# Mutating a nanobody against a bacterial HicB-like antitoxin

The target was a bacterial protein containing a HicB-like antitoxin domain.

Target sequence: MKGKYKIIIEWSQEDNAFVVSLPDIEVMQPCTHGESYQEALENAQDVLELLEEVYKQEEKSLPQPTFYG

Starting nanobody, numbered sequentially along the chain: QVQLQESGGGLVQPGGSLRLSCAASGFTFDNYGMSWVRQAPGEGREWVSTIDISGGSTYYADSVEGRFTIARDNVKNTLYLLMDSLKSDDTAVYYCARALPLKGGFILNYWGQGTQVTVSS

Computed backbone of the complex, before any changes:
């Protein structure tokens, strides 16, 4: 993971899982999940790595991250 | 530029049928999985169905399995959703989305403007 993207991990009662949103990224959200905070974070990083590779093949870059402040 | 255009929505009676279409352009259609998602008024988006690149594997949400059929035509670059035995709970805007497989799921990184399906008793 090369950027400093926001990662939001929230418990979903309906899904009985930690769901992940990447608000800086234009994919349908939530985009992945995990059974723990650590698994959810690892899966979020996998999403970012996949999208970096896909965007590279399409000669695009990921959107710029947004920062607190 | 990736473009996805849904069509075929409308008003139907409970028990009725519709066929939704999604025209794809701006990418190599048969290199990607495709999905349908829907959003009912006041609710979040709900995954409906996914089809792999060849059409050999299809997946459905429990709420639609046995009533809906996903299909694709890789010559015409078109995705379909055949909806039978429609219920009022199927009322929603239906979106066609490009799907990328990843570890037990799919990432949907482009979608269209949607087509409205209304099932009215």
């Amino acid at each position: 993971m090369k950027g400093k993207y926001k990662i939001i991990i929230e418990w979903s009662q309906e899904d009985n899982a930690f769901v992940v949103s990447l608000p800086d990224i234009e994919v349908m959200q939530p985009c992945t999940h995990g059974e723990s905070y650590q698994e959810a974070l690892e899966n979020a990083q996998d999403v970012l790595e996949l999208l970096e590779e896909v965007y590279k093949q399409e000669e695009k870059s990921l959107p710029q991250p947004t920062f607190y402040g | 530029q990736v473009q996805l255009q849904e069509s075929g929505g409308g008003l139907v009676q409970p028990g009725g049928s519709l066929r939704l279409s999604c025209a794809a352009s701006g990418f190599t259609f048969d290199n990607y999985g495709m999905s349908w998602v829907r959003q009912a008024p006041g609710e979040g988006r709900e995954w409906v169905s996914t089809i792999d690149i060849s059409g050999g594997s299809t997946y459905y949400a429990d709420s639609v399995e046995g009533r809906f059929t996903i299909a694709r035509d890789n010559v015409k670059n078109t995705l379909y959703l055949l909806m039978d035995s429609l219920k009022s709970d199927d009322t929603a805007v239906y979106y066609c989305a490009r799907a990328l497989p990843l570890k037990g799921g799919f990432i949907l990184n482009y979608w269209g403007q949607g087509t409205q399906v209304t099932v009215s008793s």

All structures and binding effects described here, however plausible, were computed rather than measured.

## Leu100 to Thr

Changing Leu100 to Thr, in the nanobody's CDR3 loop, was predicted to weaken binding relative to the starting design. The leucine had rested against Leu50 and Val54 on a target helix. The mutant could not be placed reliably, but smaller, more polar threonine probably covered that greasy surface poorly.

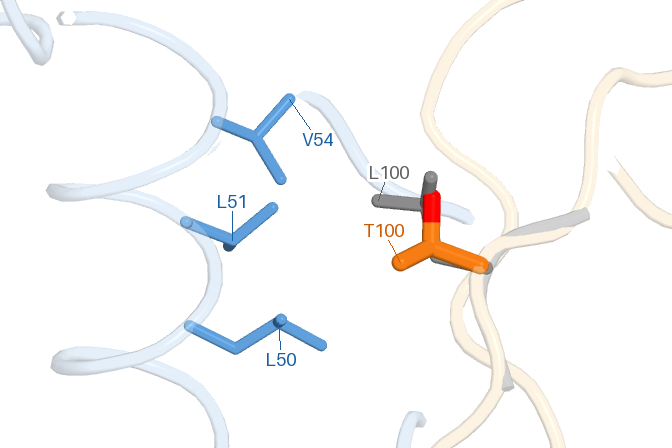
Leu100 to Thr beside target Leu50, Leu51 and Val54, with the old side chain gray, the new one orange and target residues blue. Each close-up shows one of several predicted models, with close polar atoms joined by dashes; the text goes by what most predictions agree on, which may be fewer bonds.

## Leu102 to Phe

Predicted affinity rose when CDR3's Leu102 was mutated to Phe. The ring kept leucine's contacts with target Asp46, Val47 and Leu50 and also reached Thr32 on a target strand, while binder Lys103 settled against target Asn43. Phenylalanine seemed to fill the space between helix and strand more fully. This candidate became the running best.

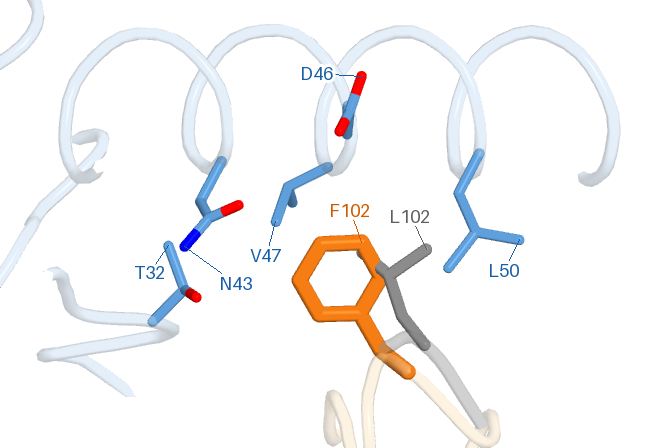
Leu102 to Phe among target Thr32, Asn43, Asp46, Val47 and Leu50.

## Phe102 to Tyr and Tyr110 to Pro

Together, Phe102 to Tyr and Tyr110 to Pro were computed to be unfavorable. Tyr102 hydrogen-bonded to the backbone of target Asn43 but left target Thr32 and Leu50. Further along CDR3, proline removed a hydrogen bond to target Lys60. A new bond from binder Asn109 to the backbone of target Glu26 apparently did not compensate.

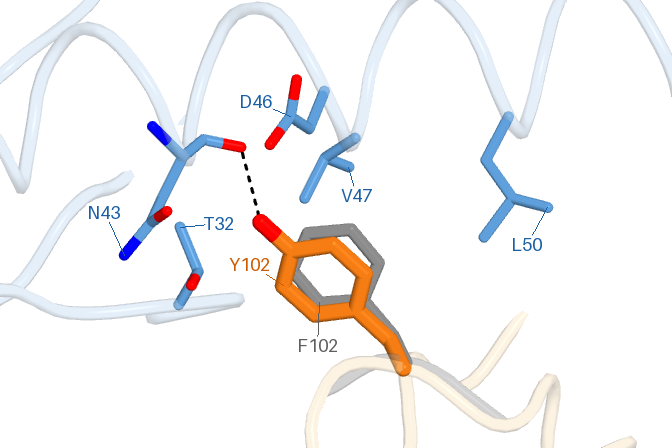
Phe102 to Tyr near target Thr32, Asn43 and Leu50.

## Arg98 to Lys, Leu100 to Tyr and Tyr110 to Pro

The CDR3 combination of Arg98 to Lys, Leu100 to Tyr and Tyr110 to Pro was expected to hurt greatly. The original residues had supplied a salt bridge to target Glu58, packing against the helix and the bond to target Lys60. No trustworthy model of the complex emerged, so the damage could not be traced.

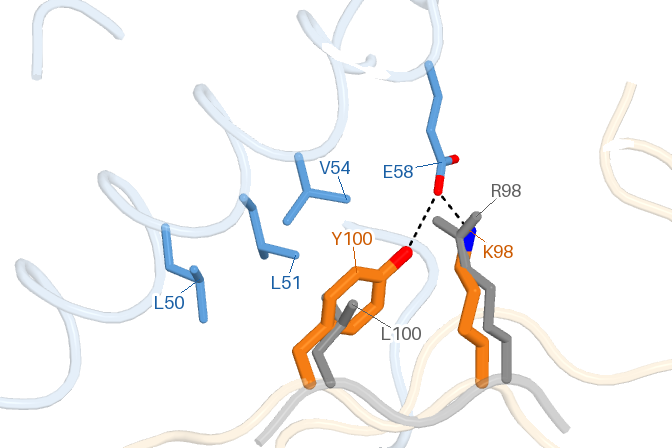
Leu100 to Tyr and Arg98 to Lys with target Leu50, Val54 and Glu58.

## Pro101 to Trp

For Pro101 to Trp, the predicted effect was negative. Either residue at this CDR3 position only grazed target Leu50, so the large ring added no real packing, and binder Lys103 stopped leaning on target Asn43. Proline's restricted backbone may have helped hold its neighbors in place.

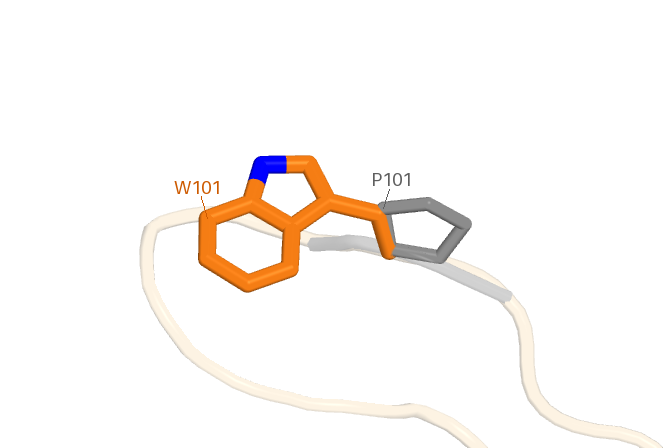
Pro101 to Trp, with no target residue near enough to draw.

## Phe102 to Met and Lys103 to Thr

Predicted affinity fell sharply with Phe102 to Met and Lys103 to Thr. Lys103 had formed a salt bridge with target Asp46 and a hydrogen bond with target Asn43. Short, neutral threonine cannot make that charge pair, and methionine lacks a flat ring. Either could have mattered, but the new binding geometry was uncertain.

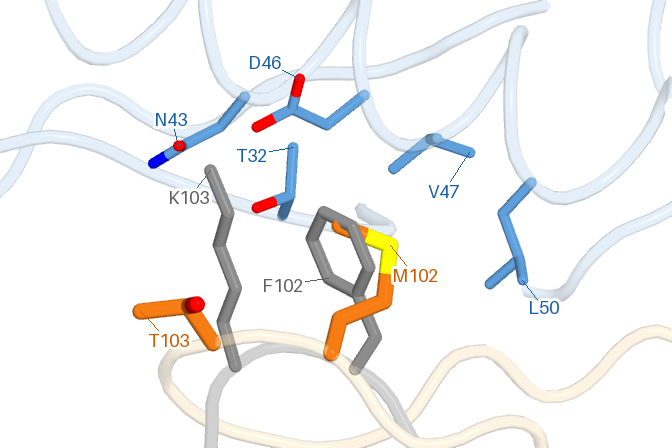
Phe102 to Met and Lys103 to Thr near target Thr32, Asn43 and Asp46.

## Asn31 to Asp, Gly105 to His and Leu108 to Phe

A candidate carrying Asn31 to Asp, Gly105 to His and Leu108 to Phe was predicted to strengthen binding greatly. In CDR3, where glycine had made no lasting contact, His105 lay against target Thr32 and hydrogen-bonded to it and to the backbone of target Cys31. Phe108 kept leucine's packing and backbone hydrogen bond with target Met28, while position 31 in CDR1 remained unengaged.

Binder Lys103 lost its packing on target Asn43, as did binder Ile107 on target Cys31. Histidine's hold on the strand was a plausible source of the gain, though it was not tested alone. All three mutations were carried forward.

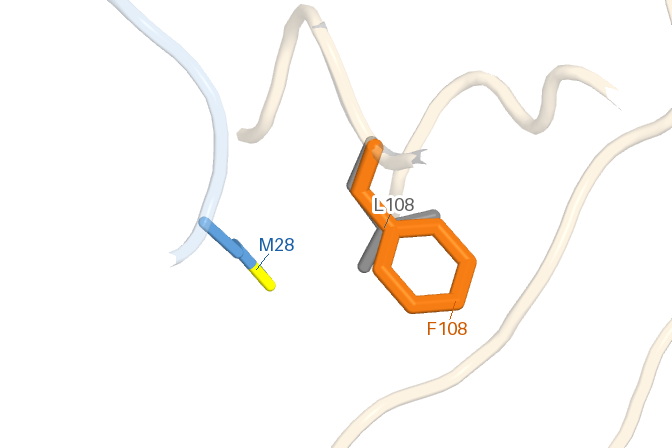
Leu108 to Phe beside target Met28.

## Tyr32 to Phe and Gly55 to Ser

Mutating the binder's Tyr32 to Phe and Gly55 to Ser was expected to help. Without its hydroxyl, CDR1 residue 32 lost a hydrogen bond to target Glu58 and merely brushed it. Position 55, in CDR2, had no stable target contact before or after. The contacts did not explain the gain, but both mutations joined the running best.

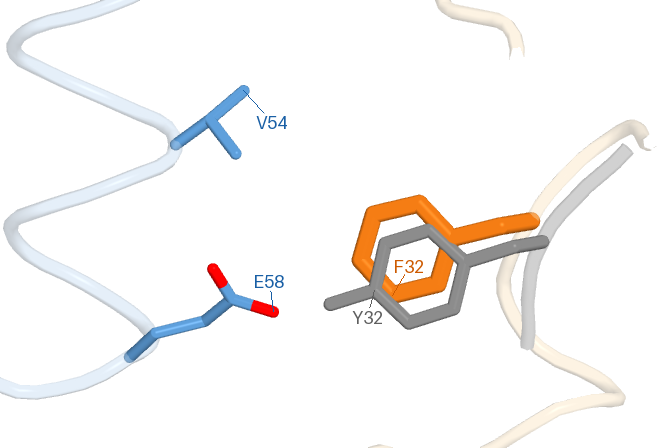
Tyr32 to Phe near target Val54 and Glu58.

## Leu100 to Trp

Leu100 to Trp was computed to be highly unfavorable. Tryptophan still touched target Leu50 and Val54, and the binder's framework Arg45 gained a hydrogen bond to the backbone of target Gln29, so the contacts gave no clear cause. Taken with threonine's result, this suggested a site suited to a medium-sized hydrophobic residue.

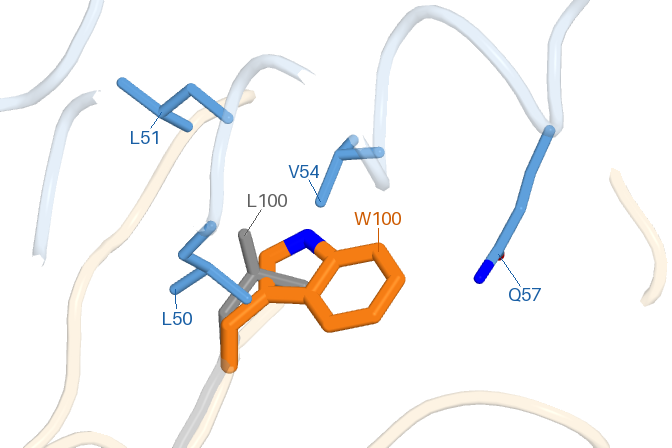
Leu100 to Trp with target Leu50, Leu51, Val54 and Gln57.

## Lys103 to Asn and Ile107 to Arg

The predicted effect of Lys103 to Asn with Ile107 to Arg was strongly negative. CDR3's Ile107 had nestled against target Val27 and Val47. The mutant's placement was unreliable, but likely costs were putting a charge among those valines and giving up lysine's salt bridge to target Asp46.

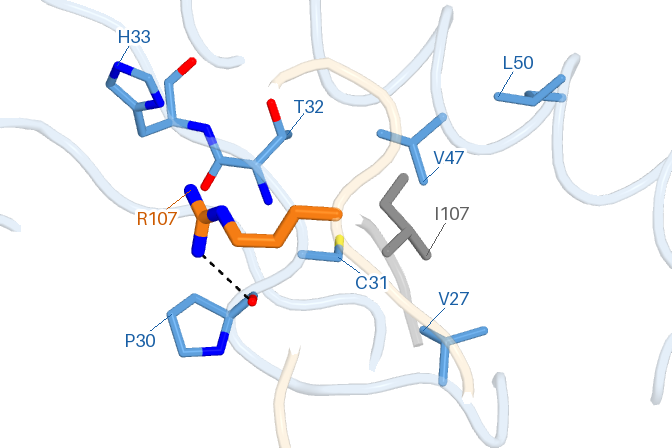
Ile107 to Arg among target Val27, Cys31, Val47 and Leu50.

## Phe102 to Leu

Returning Phe102 to Leu was predicted to weaken binding. Leucine held target Asp46, Val47 and Leu50 but fell short of Thr32 and Asn43. Binder Ile107 and Asn109 gained packing on target Cys31 and Leu51, respectively, yet the ring's reach appeared to matter more.

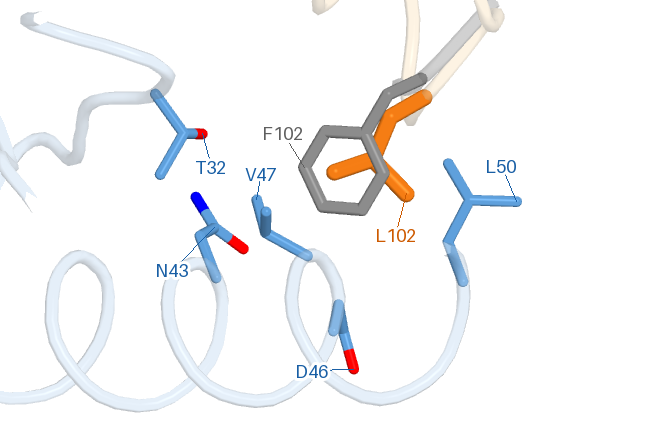
Phe102 to Leu among target Thr32, Asn43, Asp46, Val47 and Leu50.

## Phe102 to Leu and Asn109 to Asp

Pairing Phe102 to Leu with Asn109 to Asp left predicted affinity about level. Leucine again missed target Thr32 and Asn43, binder Lys103 lost packing on target Asp46, and binder His105 lost its bond to target Cys31. However, CDR3's Asp109 packed against and hydrogen-bonded to target Tyr55, while binder Phe32 and Ile107 reached target Val54 and Cys31, respectively. Aspartate seemed to offset leucine's cost, and the running best stayed unchanged.

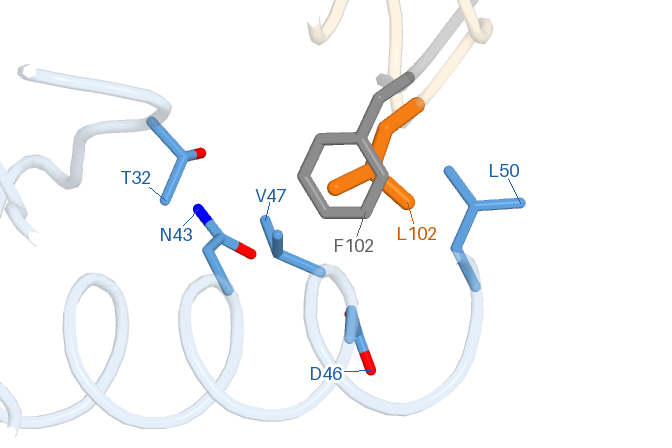
Phe102 to Leu near target Thr32, Asn43 and Asp46.

## Phe32 to Leu, Arg98 to Tyr and Asn109 to Tyr

With Phe32 to Leu, Arg98 to Tyr and Asn109 to Tyr, predicted affinity fell. Neither Leu32 nor Tyr98 held a stable contact, and the salt bridge to target Glu58 vanished. Tyr109 lay against target Val54, while binder Phe27 packed against Glu58 and binder Tyr110 hydrogen-bonded to it. These neutral partners may have been poor substitutes for arginine's charge.

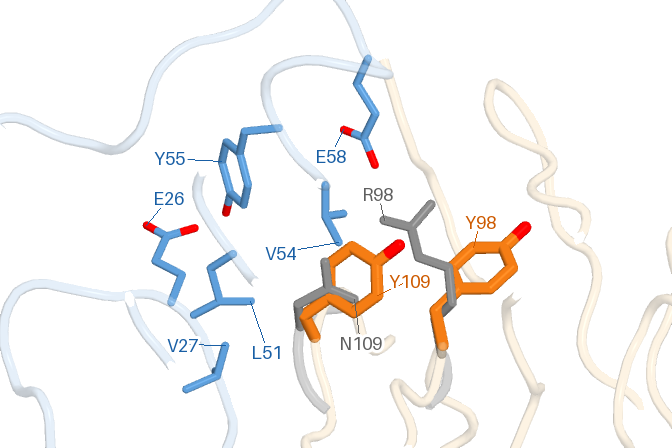
Asn109 to Tyr and Arg98 to Tyr with target Val54, Tyr55 and Glu58.

## Phe102 to Trp

Phe102 to Trp was expected to hurt substantially. Tryptophan touched the same target residues as phenylalanine, and the only contact lost was the packing of binder Lys103 on target Asp46. That hardly explained so large a drop, though the bigger ring may have crowded the site.

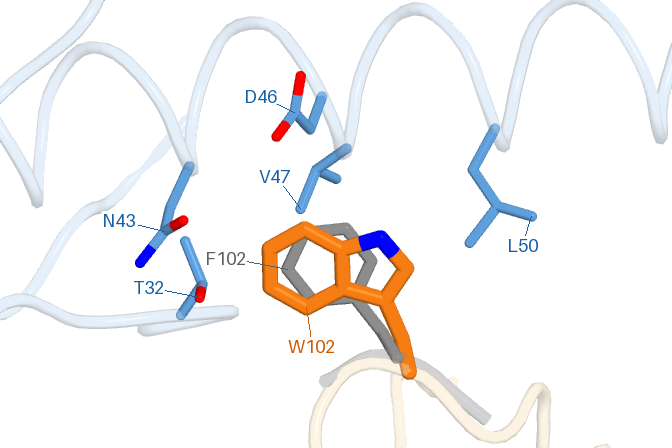
Phe102 to Trp among target Thr32, Asn43, Asp46, Val47 and Leu50.

## Phe102 to Ile and Asn109 to Trp

Combining Phe102 to Ile and Asn109 to Trp was predicted to weaken binding severely. The bound arrangement was too uncertain to interpret. Branched isoleucine may have lacked the ring's reach, and tryptophan may have been too bulky where asparagine had skimmed target Glu26, Val27, Leu51, Val54 and Tyr55.

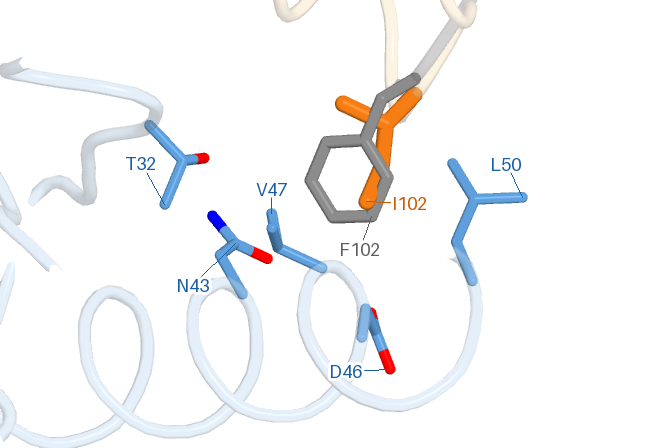
Phe102 to Ile near target Thr32, Val47 and Leu50.

## Ile107 to Val and Phe108 to Leu

Ile107 to Val with Phe108 to Leu was computed to be roughly neutral. Valine still met target Val27 and Val47, and leucine preserved the packing and backbone hydrogen bond with target Met28. Both positions seemed tolerant of somewhat smaller hydrophobic residues, but neither mutation was kept.

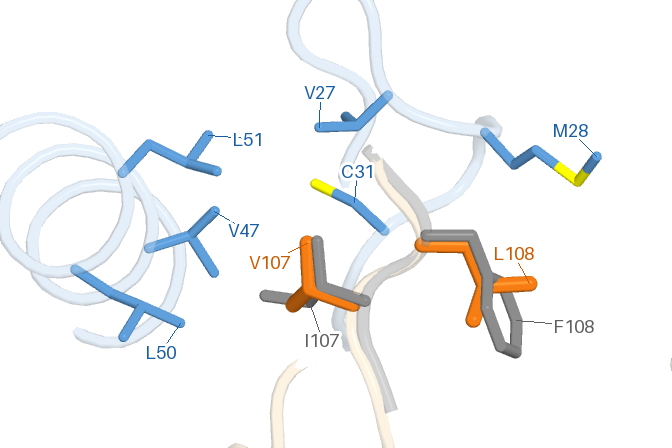
Ile107 to Val and Phe108 to Leu beside target Val27, Met28 and Val47.

## Asn109 to Asp

On its own, Asn109 to Asp had a positive predicted effect. Asparagine's glancing contacts gave way to packing and a hydrogen bond with target Tyr55, plausibly because a carboxylate is a strong acceptor for a tyrosine hydroxyl. Binder Phe32 also settled on target Val54, and binder Ile107 on target Cys31. This candidate became the running best.

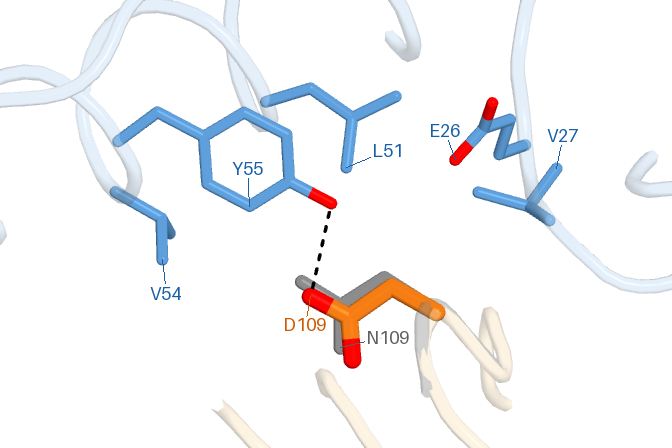
Asn109 to Asp among target Glu26, Val27, Leu51, Val54 and Tyr55.

## Leu100 to Tyr, Phe102 to Arg and Tyr110 to Thr

Predicted affinity fell steeply for Leu100 to Tyr, Phe102 to Arg and Tyr110 to Thr. Tyr100 kept leucine's partners. Arg102 formed a salt bridge with target Asp46, but binder Lys103 lost its own, and position 102 no longer packed against target Thr32, Asn43 or Val47. Thr110 dropped the bond to target Lys60, and binder Phe32 left target Val54. New packing of binder His105 on target His33 was apparently little compensation.

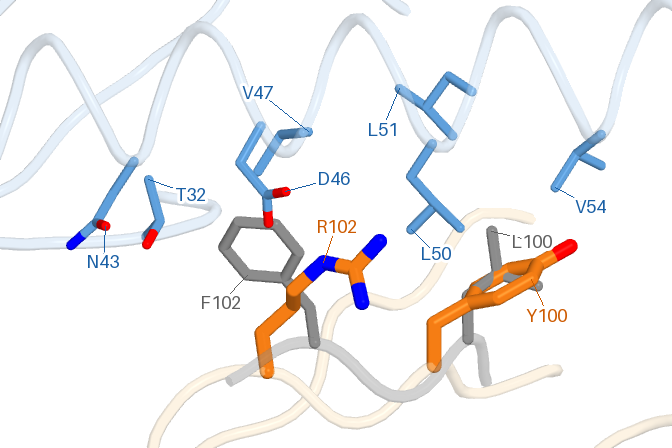
Phe102 to Arg and Leu100 to Tyr with target Asp46, Val47, Leu50 and Val54.

## Phe32 to Asn, Phe102 to Tyr and Phe108 to Met

The set of Phe32 to Asn, Phe102 to Tyr and Phe108 to Met was computed to be very unfavorable. Asn32 gave up packing on target Val54 and Glu58. Tyr102 hydrogen-bonded to target Asn43 and Asp46 but left Thr32, and binder Lys103 no longer lay against Asp46. Met108 retained the contacts with target Met28. The added polar bonds seemed not to repay the lost packing.

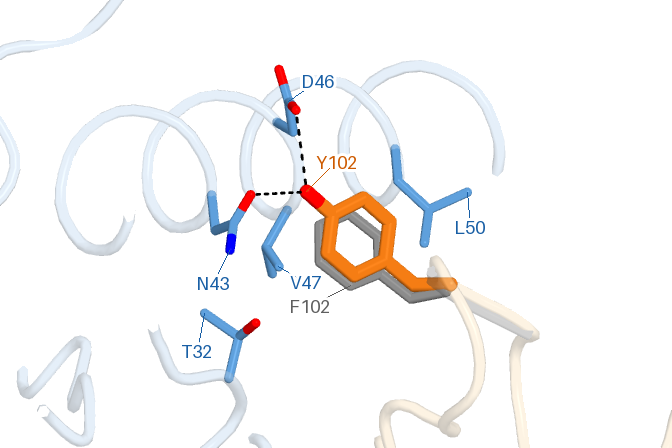
Phe102 to Tyr near target Thr32, Asn43 and Asp46.

## The resulting design and what the target wants

The best design overall carried Asn31 to Asp, Tyr32 to Phe, Gly55 to Ser, Leu102 to Phe, Gly105 to His, Leu108 to Phe and Asn109 to Asp. Its interface was modelled with confidence, and its predicted binding was far stronger than that of the starting nanobody.

Final sequence: QVQLQESGGGLVQPGGSLRLSCAASGFTFDDFGMSWVRQAPGEGREWVSTIDISSGSTYYADSVEGRFTIARDNVKNTLYLLMDSLKSDDTAVYYCARALPFKGHFIFDYWGQGTQVTVSS

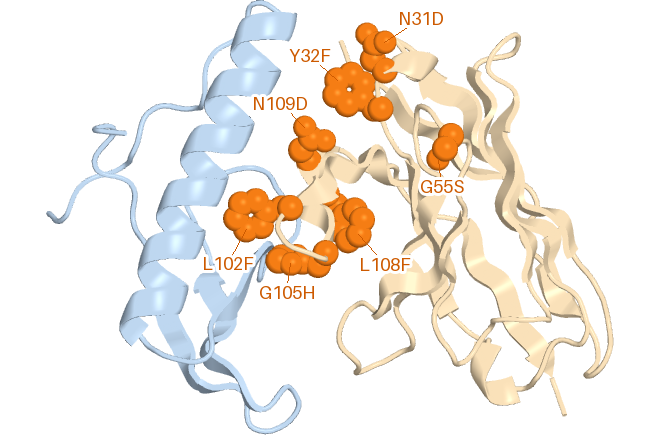
The final complex, with the target pale blue, the binder pale orange and side chains that differ from the start as orange spheres.

The predictions favored a CDR3 with closely fitted hydrophobic residues: leucine at 100 against target Leu50 and Val54, phenylalanine at 102 between helix and strand, and proline linking them. Positions 107 and 108 allowed some variation among nonpolar residues. In the final model, the binder's framework Val37, Arg45 and Trp111 helped cover target Met28.

Around that core, the favored designs paired binder Arg98 and Lys103 with target Glu58 and Asp46, and binder His105, Asp109 and Tyr110 with target Thr32, Tyr55 and Lys60, respectively. Of these polar residues, only Asp109 was tested alone.

The predictions argued against tryptophan at 100, 101 or 102, and against threonine at 100. Less directly, the combined mutations warned against a charge at 107, removing the salt bridges, or trading snug packing for extra hydrogen bonds.